# Mutations in a minibinder against RecX

The target was the regulatory protein RecX from unclassified Queuovirinae, possibly a single domain of it: MFKTSRDSILYFANQPAGYIAVRKFLKEDVQSALDKMERQGFIKKEYENLSEICYKATRHGKAEFITLQIKRRLALGWDVSKLEAELSLLSTDRIK

The starting design was a helical minibinder of 86 residues: MSELERLARRLFRKMKEASPDYSEEDALALFMEFMQLFMEEAGREEVSDEEFRELVRMFAEEFGIKDPDEFVEYAERMARMFGFLQ

A model of the two together, with the target as the first chain:
């Protein structure tokens, strides 16, 4: 049986829309992983209605996603300079 | 062989060469990384359900997922649950 991993959720949460819409009518063992990631500060619940719960990636979640992308793209031997610049901007903005 | 299949197989080859730490428990994450790279190289913003299913099956077979049919169903359910497929 397949399990939904943290990395999978990071990929979905960081699509161009910038959030996840979890449909309430599908029973999957995904809610536990989402709760854990929200506790870790990677995603945050934005709203809930009759059909779905919407999560958004936090700034910390985006940084973690870019870190994952850099790791995987370096393993492929691909240029990561753009991703490194994006990560640096997120770190700089942390300083008020 | 279609252009979709040709691009996918090229990416699969590169990913297999570079992914010595691949874990079957992270198969969906690895597939989503492939999808992101595929969309970038193909210049696409979306894929049809049929195209998604084809790519997931090709991935599952290429990477030796034990039950490819089960993985395709799982990936489709996750993609719909998270709003990736419409």
């Amino acid at each position: 049986m397949f399990k939904t991993s943290r990395d999978s959720i990071l990929y979905f949460a960081n699509q161009p829309a910038g959030y996840i819409a979890v449909r309430k009518f599908l029973k999957e063992d995904v809610q536990s992983a989402l709760d854990k990631m929200e506790r870790q500060g990677f995603i945050k619940k934005e709203y809930e209605n009759l059909s779905e719960i919407c999560y958004k990636a936090t700034r910390h979640g985006k940084a973690e996603f870019i870190t994952l992308q850099i790791k995987r793209r370096l393993a492929l031997g691909w240029d990561v300079s753009k991703l490194e610049a994006e990560l640096s901007l997120l770190s700089t903005d942390r300083i008020k | 062989m279609s252009e979709l299949e040709r691009l996918a197989r090229r990416l699969f080859r590169k990913m297999k060469e570079a992914s010595p730490d691949y874990s079957e428990e992270d198969a969906l994450a690895l597939f989503m990384e492939f999808m992101q790279l595929f969309m970038e190289e193909a210049g696409r913003e979306e894929v049809s359900d049929e195209e998604f299913r084809e790519l997931v099956r090709m991935f599952a077979e290429e990477f030796g997922i034990k039950d490819p049919d089960e993985f395709v169903e799982y990936a489709e359910r996750m993609a719909r649950m998270f709003g990736f497929l419409q």

The site ran from the target's N-terminal Phe2, across nonpolar surface around Tyr11, Phe12, Ile20 and Val22, to Arg72, Arg73, Leu76 and Trp78. The binder met it mainly with helices 1, 2 and 4.

All structures and binding effects here were computed, and none was measured. Each mutant was compared with the parent sequence, meaning the best design up to that point.

## 1. F82M

F82M was predicted to weaken binding. Binder Phe82, in helix 4, had packed against target Thr4, Phe12, Ile20, Val22 and Val30, whereas the mutant could not be placed reliably. Flexible methionine probably filled this pocket less well than a flat ring.

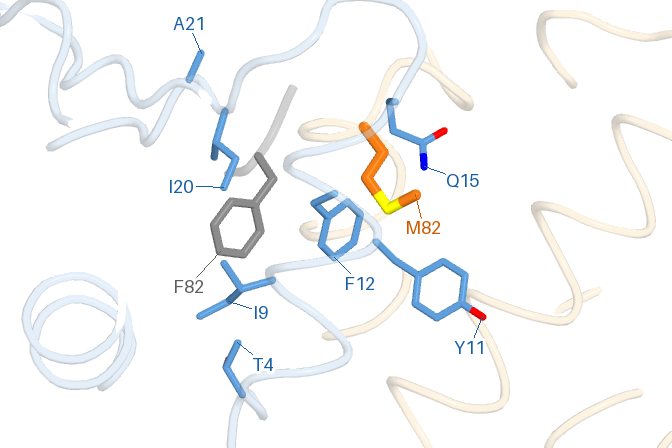
F82M overlaid on the parent's pose near target Phe12 and Ile20, with the old side chain gray, the new one orange and target residues blue. The close-ups each come from a single predicted structure, whose polar contacts are dashed; a bond that most other predictions lack is treated as absent in the text.

## 2. A29S/M39K

A29S/M39K was predicted to strengthen binding and became the parent sequence. In binder helix 2, Ser29 kept alanine's contacts with target Asp7 and Ser8 and added hydrogen bonds to Arg72. Binder Lys39 hydrogen-bonded to target Gln15, where methionine had made no lasting contact. Either new polar link could have helped.

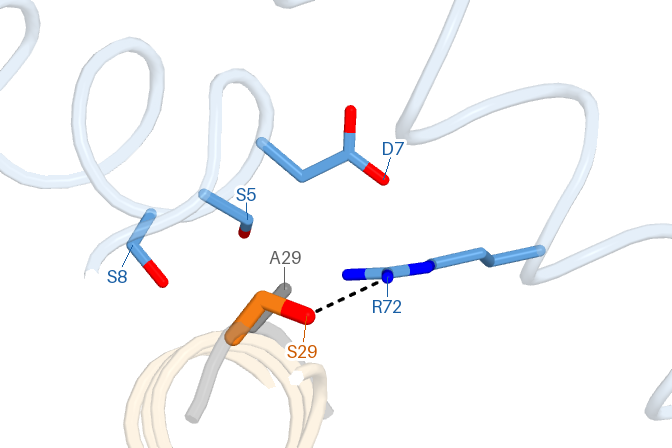
A29S beside target Asp7, Ser8 and Arg72.

## 3. F82N

Predicted binding weakened sharply with F82N. The binder lost the ring that had rested on target Phe12, Ile20 and Val22, and no dependable pose emerged. A short polar amide was probably a poor match for these greasy side chains.

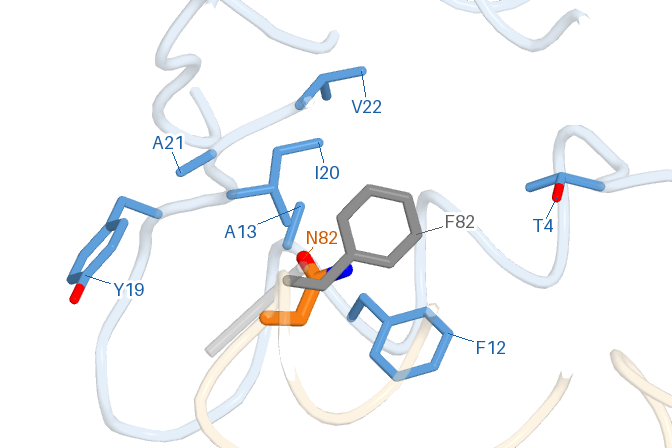
F82N overlaid on the parent's pose near target Phe12, Ile20 and Val22.

## 4. K14R/F84V

Together, K14R/F84V were predicted to strengthen binding, and both were kept. In binder helix 1, Arg14 lay against target Trp78 as lysine had, and also hydrogen-bonded to the backbone of Leu76. In the binder's terminal loop, Val84 retained target Phe12 but gave up Gln15. Binder Tyr74 lost its hydrogen bonds to target Thr4. Arginine's new bond was a plausible source of the gain, though it was not tested alone.

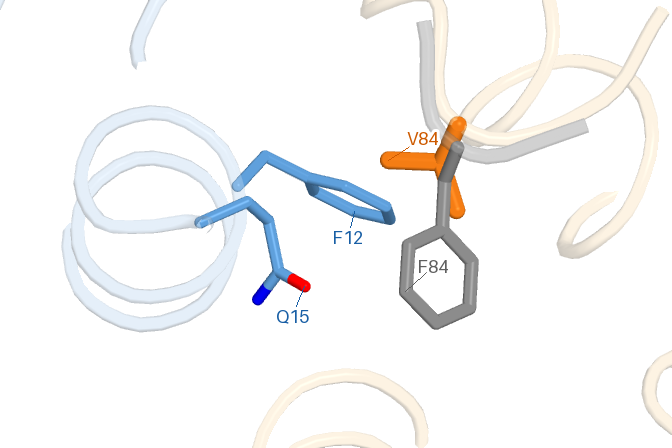
F84V beside target Phe12 and Gln15.

## 5. S19F

S19F was predicted to strengthen binding and was carried forward. Binder Ser19, in the loop after helix 1, had had no stable partner. Phenylalanine reached target Arg72, Ala75 and Leu76, probably burying more nonpolar surface. Binder Leu30 also settled against target Arg72, and binder Tyr74 regained a hydrogen bond to target Thr4.

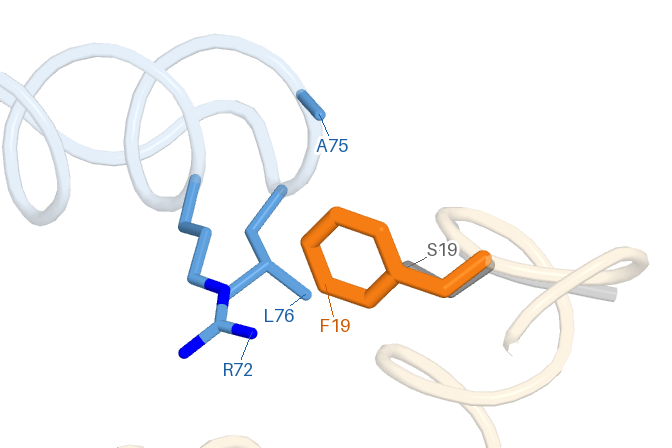
S19F beside target Arg72, Ala75 and Leu76.

## 6. F82N

On the updated parent sequence, F82N was predicted to weaken binding greatly. Binder Asn82 touched target Phe12 and hydrogen-bonded to the backbone of Gly18, but lost Ile20. Binder Leu28 and Ser29 also shed contacts. The new hydrogen bond apparently could not replace the ring's packing.

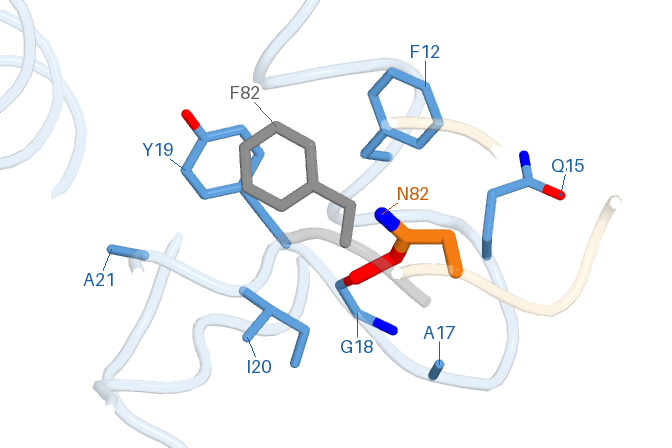
F82N near target Phe12, Gly18 and Ile20.

## 7. R14K/F82N

A large weakening of binding was predicted for R14K/F82N. Binder Lys14 stayed on target Trp78 without arginine's bond to the Leu76 backbone, and binder Asn82 again lost target Ile20. Since F82N alone had been very costly, the reversion's own effect remained unclear.

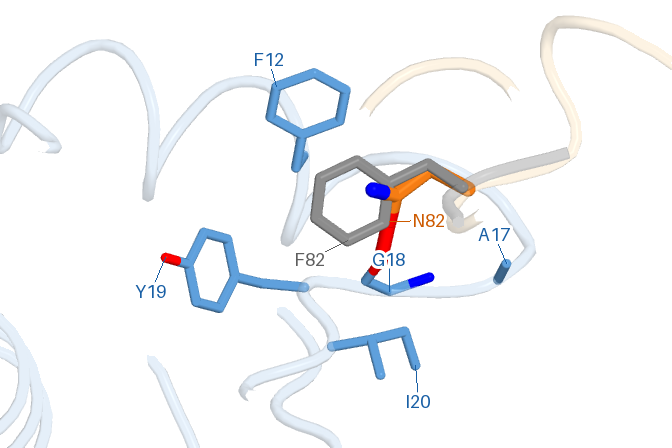
F82N near target Phe12 and Ile20, with the earlier binder overlaid on the new pose.

## 8. R14M/M15Y

R14M/M15Y was predicted to weaken binding severely. Binder Arg14 had engaged target Leu76 and Trp78, and binder Met15 had leaned on Leu76. The mutant's placement was uncertain. Methionine could not supply arginine's hydrogen bond, and tyrosine may have crowded this edge of the site.

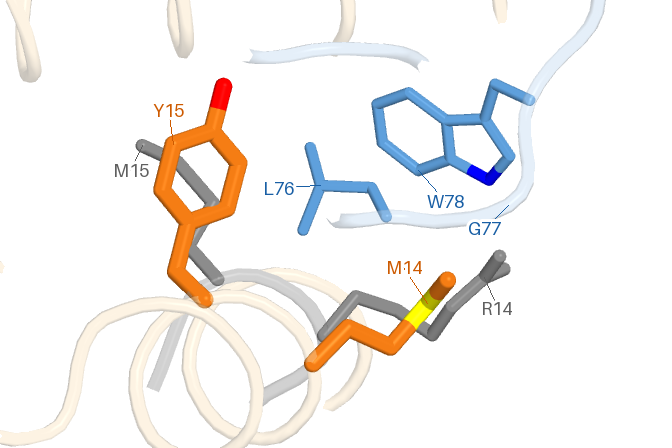
R14M/M15Y beside target Leu76, Gly77 and Trp78.

## 9. L28A/F82Y

With L28A/F82Y, binding was predicted to weaken substantially. Binder Leu28 and Phe82 had both touched target Phe12, and the mutant gave no reliable pose. Alanine may have left a gap, while tyrosine may have forced a hydroxyl into a nonpolar pocket; the two effects could not be separated.

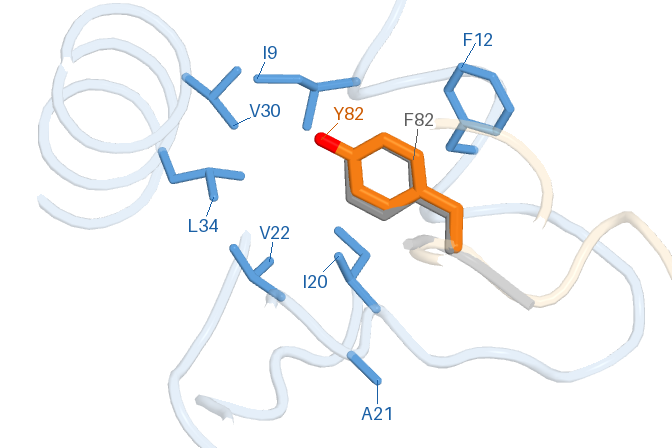
F82Y overlaid on the parent's pose near target Phe12, Ile20, Val22 and Val30.

## 10. L28M/E33Y

L28M/E33Y was predicted to weaken binding markedly. Binder Met28 kept target Phe12 but lost Ser8. In the middle of helix 2, binder Glu33 had hydrogen-bonded to target Tyr11 and formed a salt bridge with Arg73; tyrosine instead lay against Arg72 and Leu76. Binder Met15 and Phe19 lost target Leu76, suggesting that the new ring displaced them.

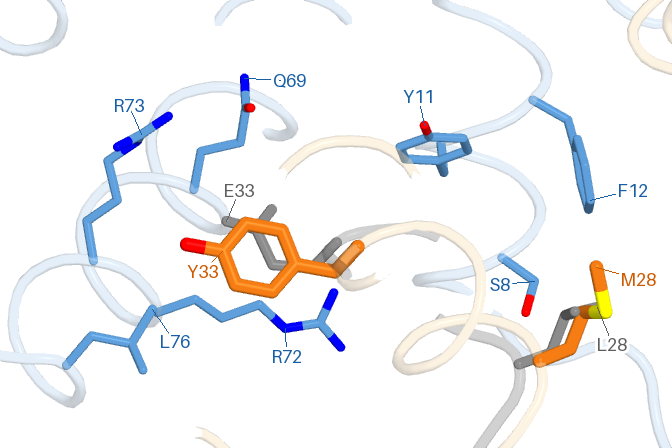
L28M/E33Y among target Ser8, Tyr11, Phe12, Arg72, Arg73 and Leu76.

## 11. L30A/L37W

Much weaker binding was predicted for L30A/L37W. In binder helix 2, Ala30 no longer reached target Arg72. Binder Trp37 kept leucine's contact with target Trp78 but traded Arg73 for Leu76. Lost packing along the arginines, or the indole's bulk, could have been responsible.

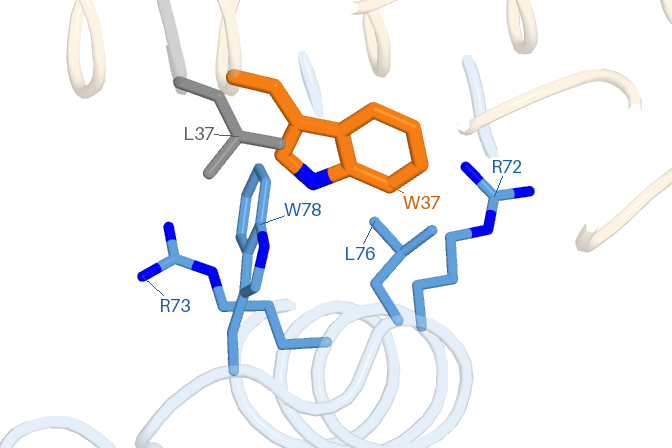
L37W beside target Arg72, Arg73, Leu76 and Trp78.

## 12. M32N/E41L

M32N/E41L was predicted to weaken binding considerably. Binder Met32 had spanned target Tyr11 and Phe12, but asparagine reached only Tyr11, and nearby binder Leu28 and Ser29 lost contacts too. Binder Leu41 touched target Trp78 just as glutamate had. The loss of nonpolar cover at position 32 seemed the likelier cause.

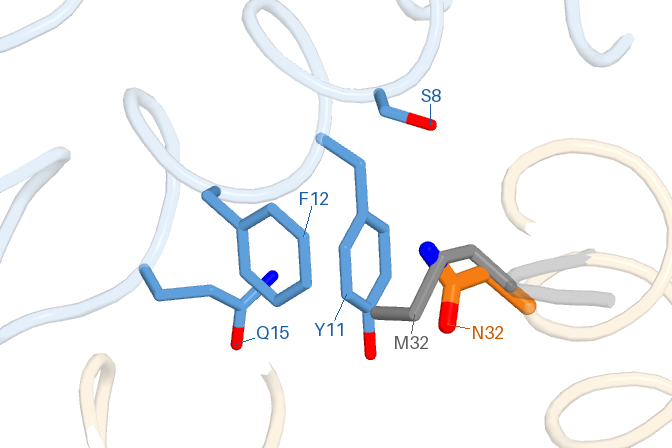
M32N near target Tyr11 and Phe12.

## 13. E24W/S29F

The pair E24W/S29F was predicted to weaken binding greatly. Binder Trp24, early in helix 2, lost glutamate's contact with target Phe2. Binder Phe29 gained packing on target Leu68 and Arg72 but forfeited serine's hydrogen bonds to Arg72, and binder Glu33 lost its bond to target Tyr11. The ring may have been too large for this polar spot.

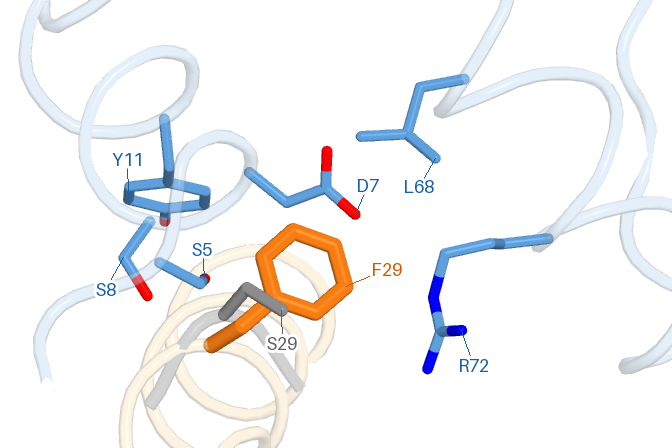
S29F among target Asp7, Ser8, Tyr11, Leu68 and Arg72.

## 14. E25S/F63M

E25S/F63M was predicted to strengthen binding and became the parent sequence. Binder Ser25 only grazed target Ser5, against which glutamate had packed. Position 63, in binder helix 3, made no persistent target contact before or after. Binder Glu33 gained a hydrogen bond to target Gln69, while some contacts with target Phe2 and Thr4 disappeared. These shifts did not clearly explain the gain.

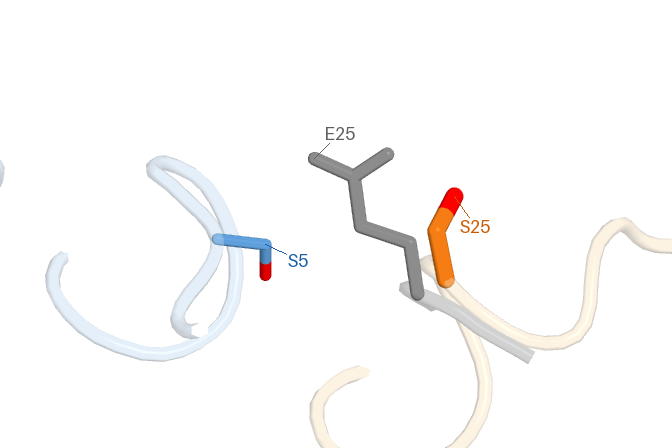
E25S beside target Ser5.

## 15. E33K

On its own, E33K was predicted to weaken binding drastically. Binder Glu33 had linked target Tyr11, Gln69 and Arg73, and with lysine there was no trustworthy pose. Reversing the charge probably replaced a salt bridge with repulsion from the target's arginines.

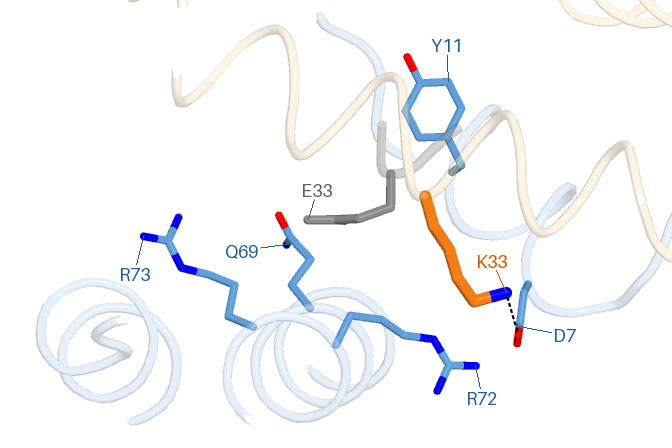
E33K near target Tyr11, Gln69, Arg72 and Arg73.

## 16. E41K/F82N

Binding was predicted to weaken steeply with E41K/F82N. Binder Lys41 remained against target Trp78. Binder Asn82 touched target Phe12 and Tyr19 and hydrogen-bonded to the Ile20 backbone, but lost the packing on Ile20, Val22 and Val30. Judging by the single mutants, F82N could have accounted for the decline.

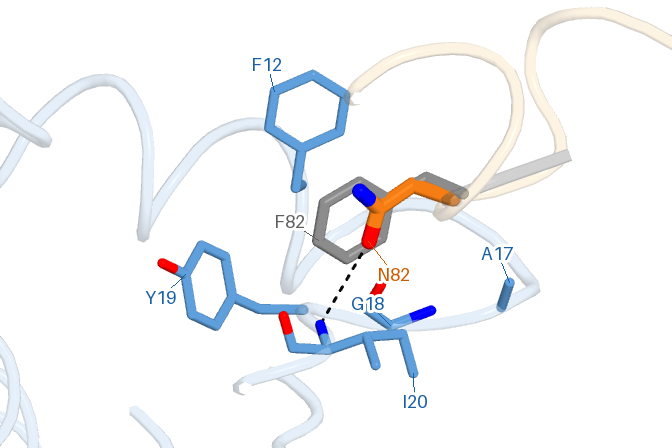
F82N near target Phe12, Tyr19 and Ile20, with the earlier binder overlaid on the new pose.

## The resulting design

Mutant 14 was the best overall, with a confidently modelled interface and far stronger predicted binding than the start. It carried K14R/S19F/E25S/A29S/M39K/F63M/F84V: MSELERLARRLFRRMKEAFPDYSESDALSLFMEFMQLFKEEAGREEVSDEEFRELVRMFAEEMGIKDPDEFVEYAERMARMFGVLQ

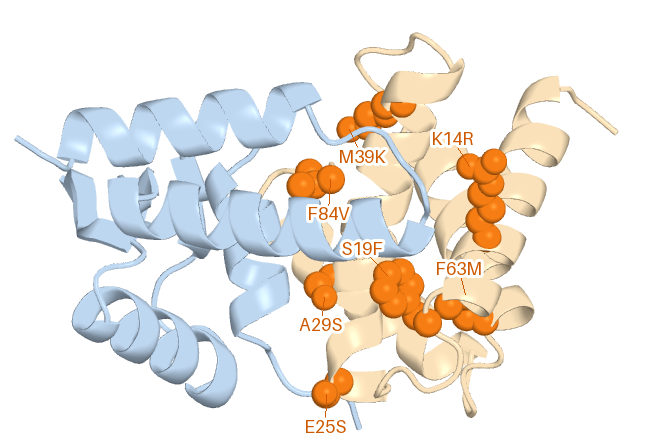
The final complex, with the target pale blue, the binder pale orange and side chains that differ from the start as orange spheres.

## What this target wants from a binder

The predictions favored nonpolar cover at both ends of the site. Binder Phe82 suited the pocket of target Phe12, Ile20, Val22 and Val30, with binder Leu28 and Met32 also covering Phe12. At the other end, binder Phe19 packed on target Arg72, Ala75 and Leu76, while binder Met15 met Leu76 and Leu37 met Trp78.

Between these patches, they favored an acid at binder position 33, facing target Arg73, and a small hydrogen-bonding residue at 29. Binder Arg14 against target Trp78 also appeared useful. Support for Phe19, Glu33 and Phe82 came from single mutations; the other preferences rested on pairs.

The predictions argued against methionine or asparagine at binder position 82 and a positive charge at 33. Less certainly, they disfavored tyrosine at 82, shorter side chains at 28, 30 and 32, and bulky rings at 15, 29, 33 and 37. An added ring was favored where it reached uncovered nonpolar surface, but not in mutants where it replaced a residue already engaged with the target.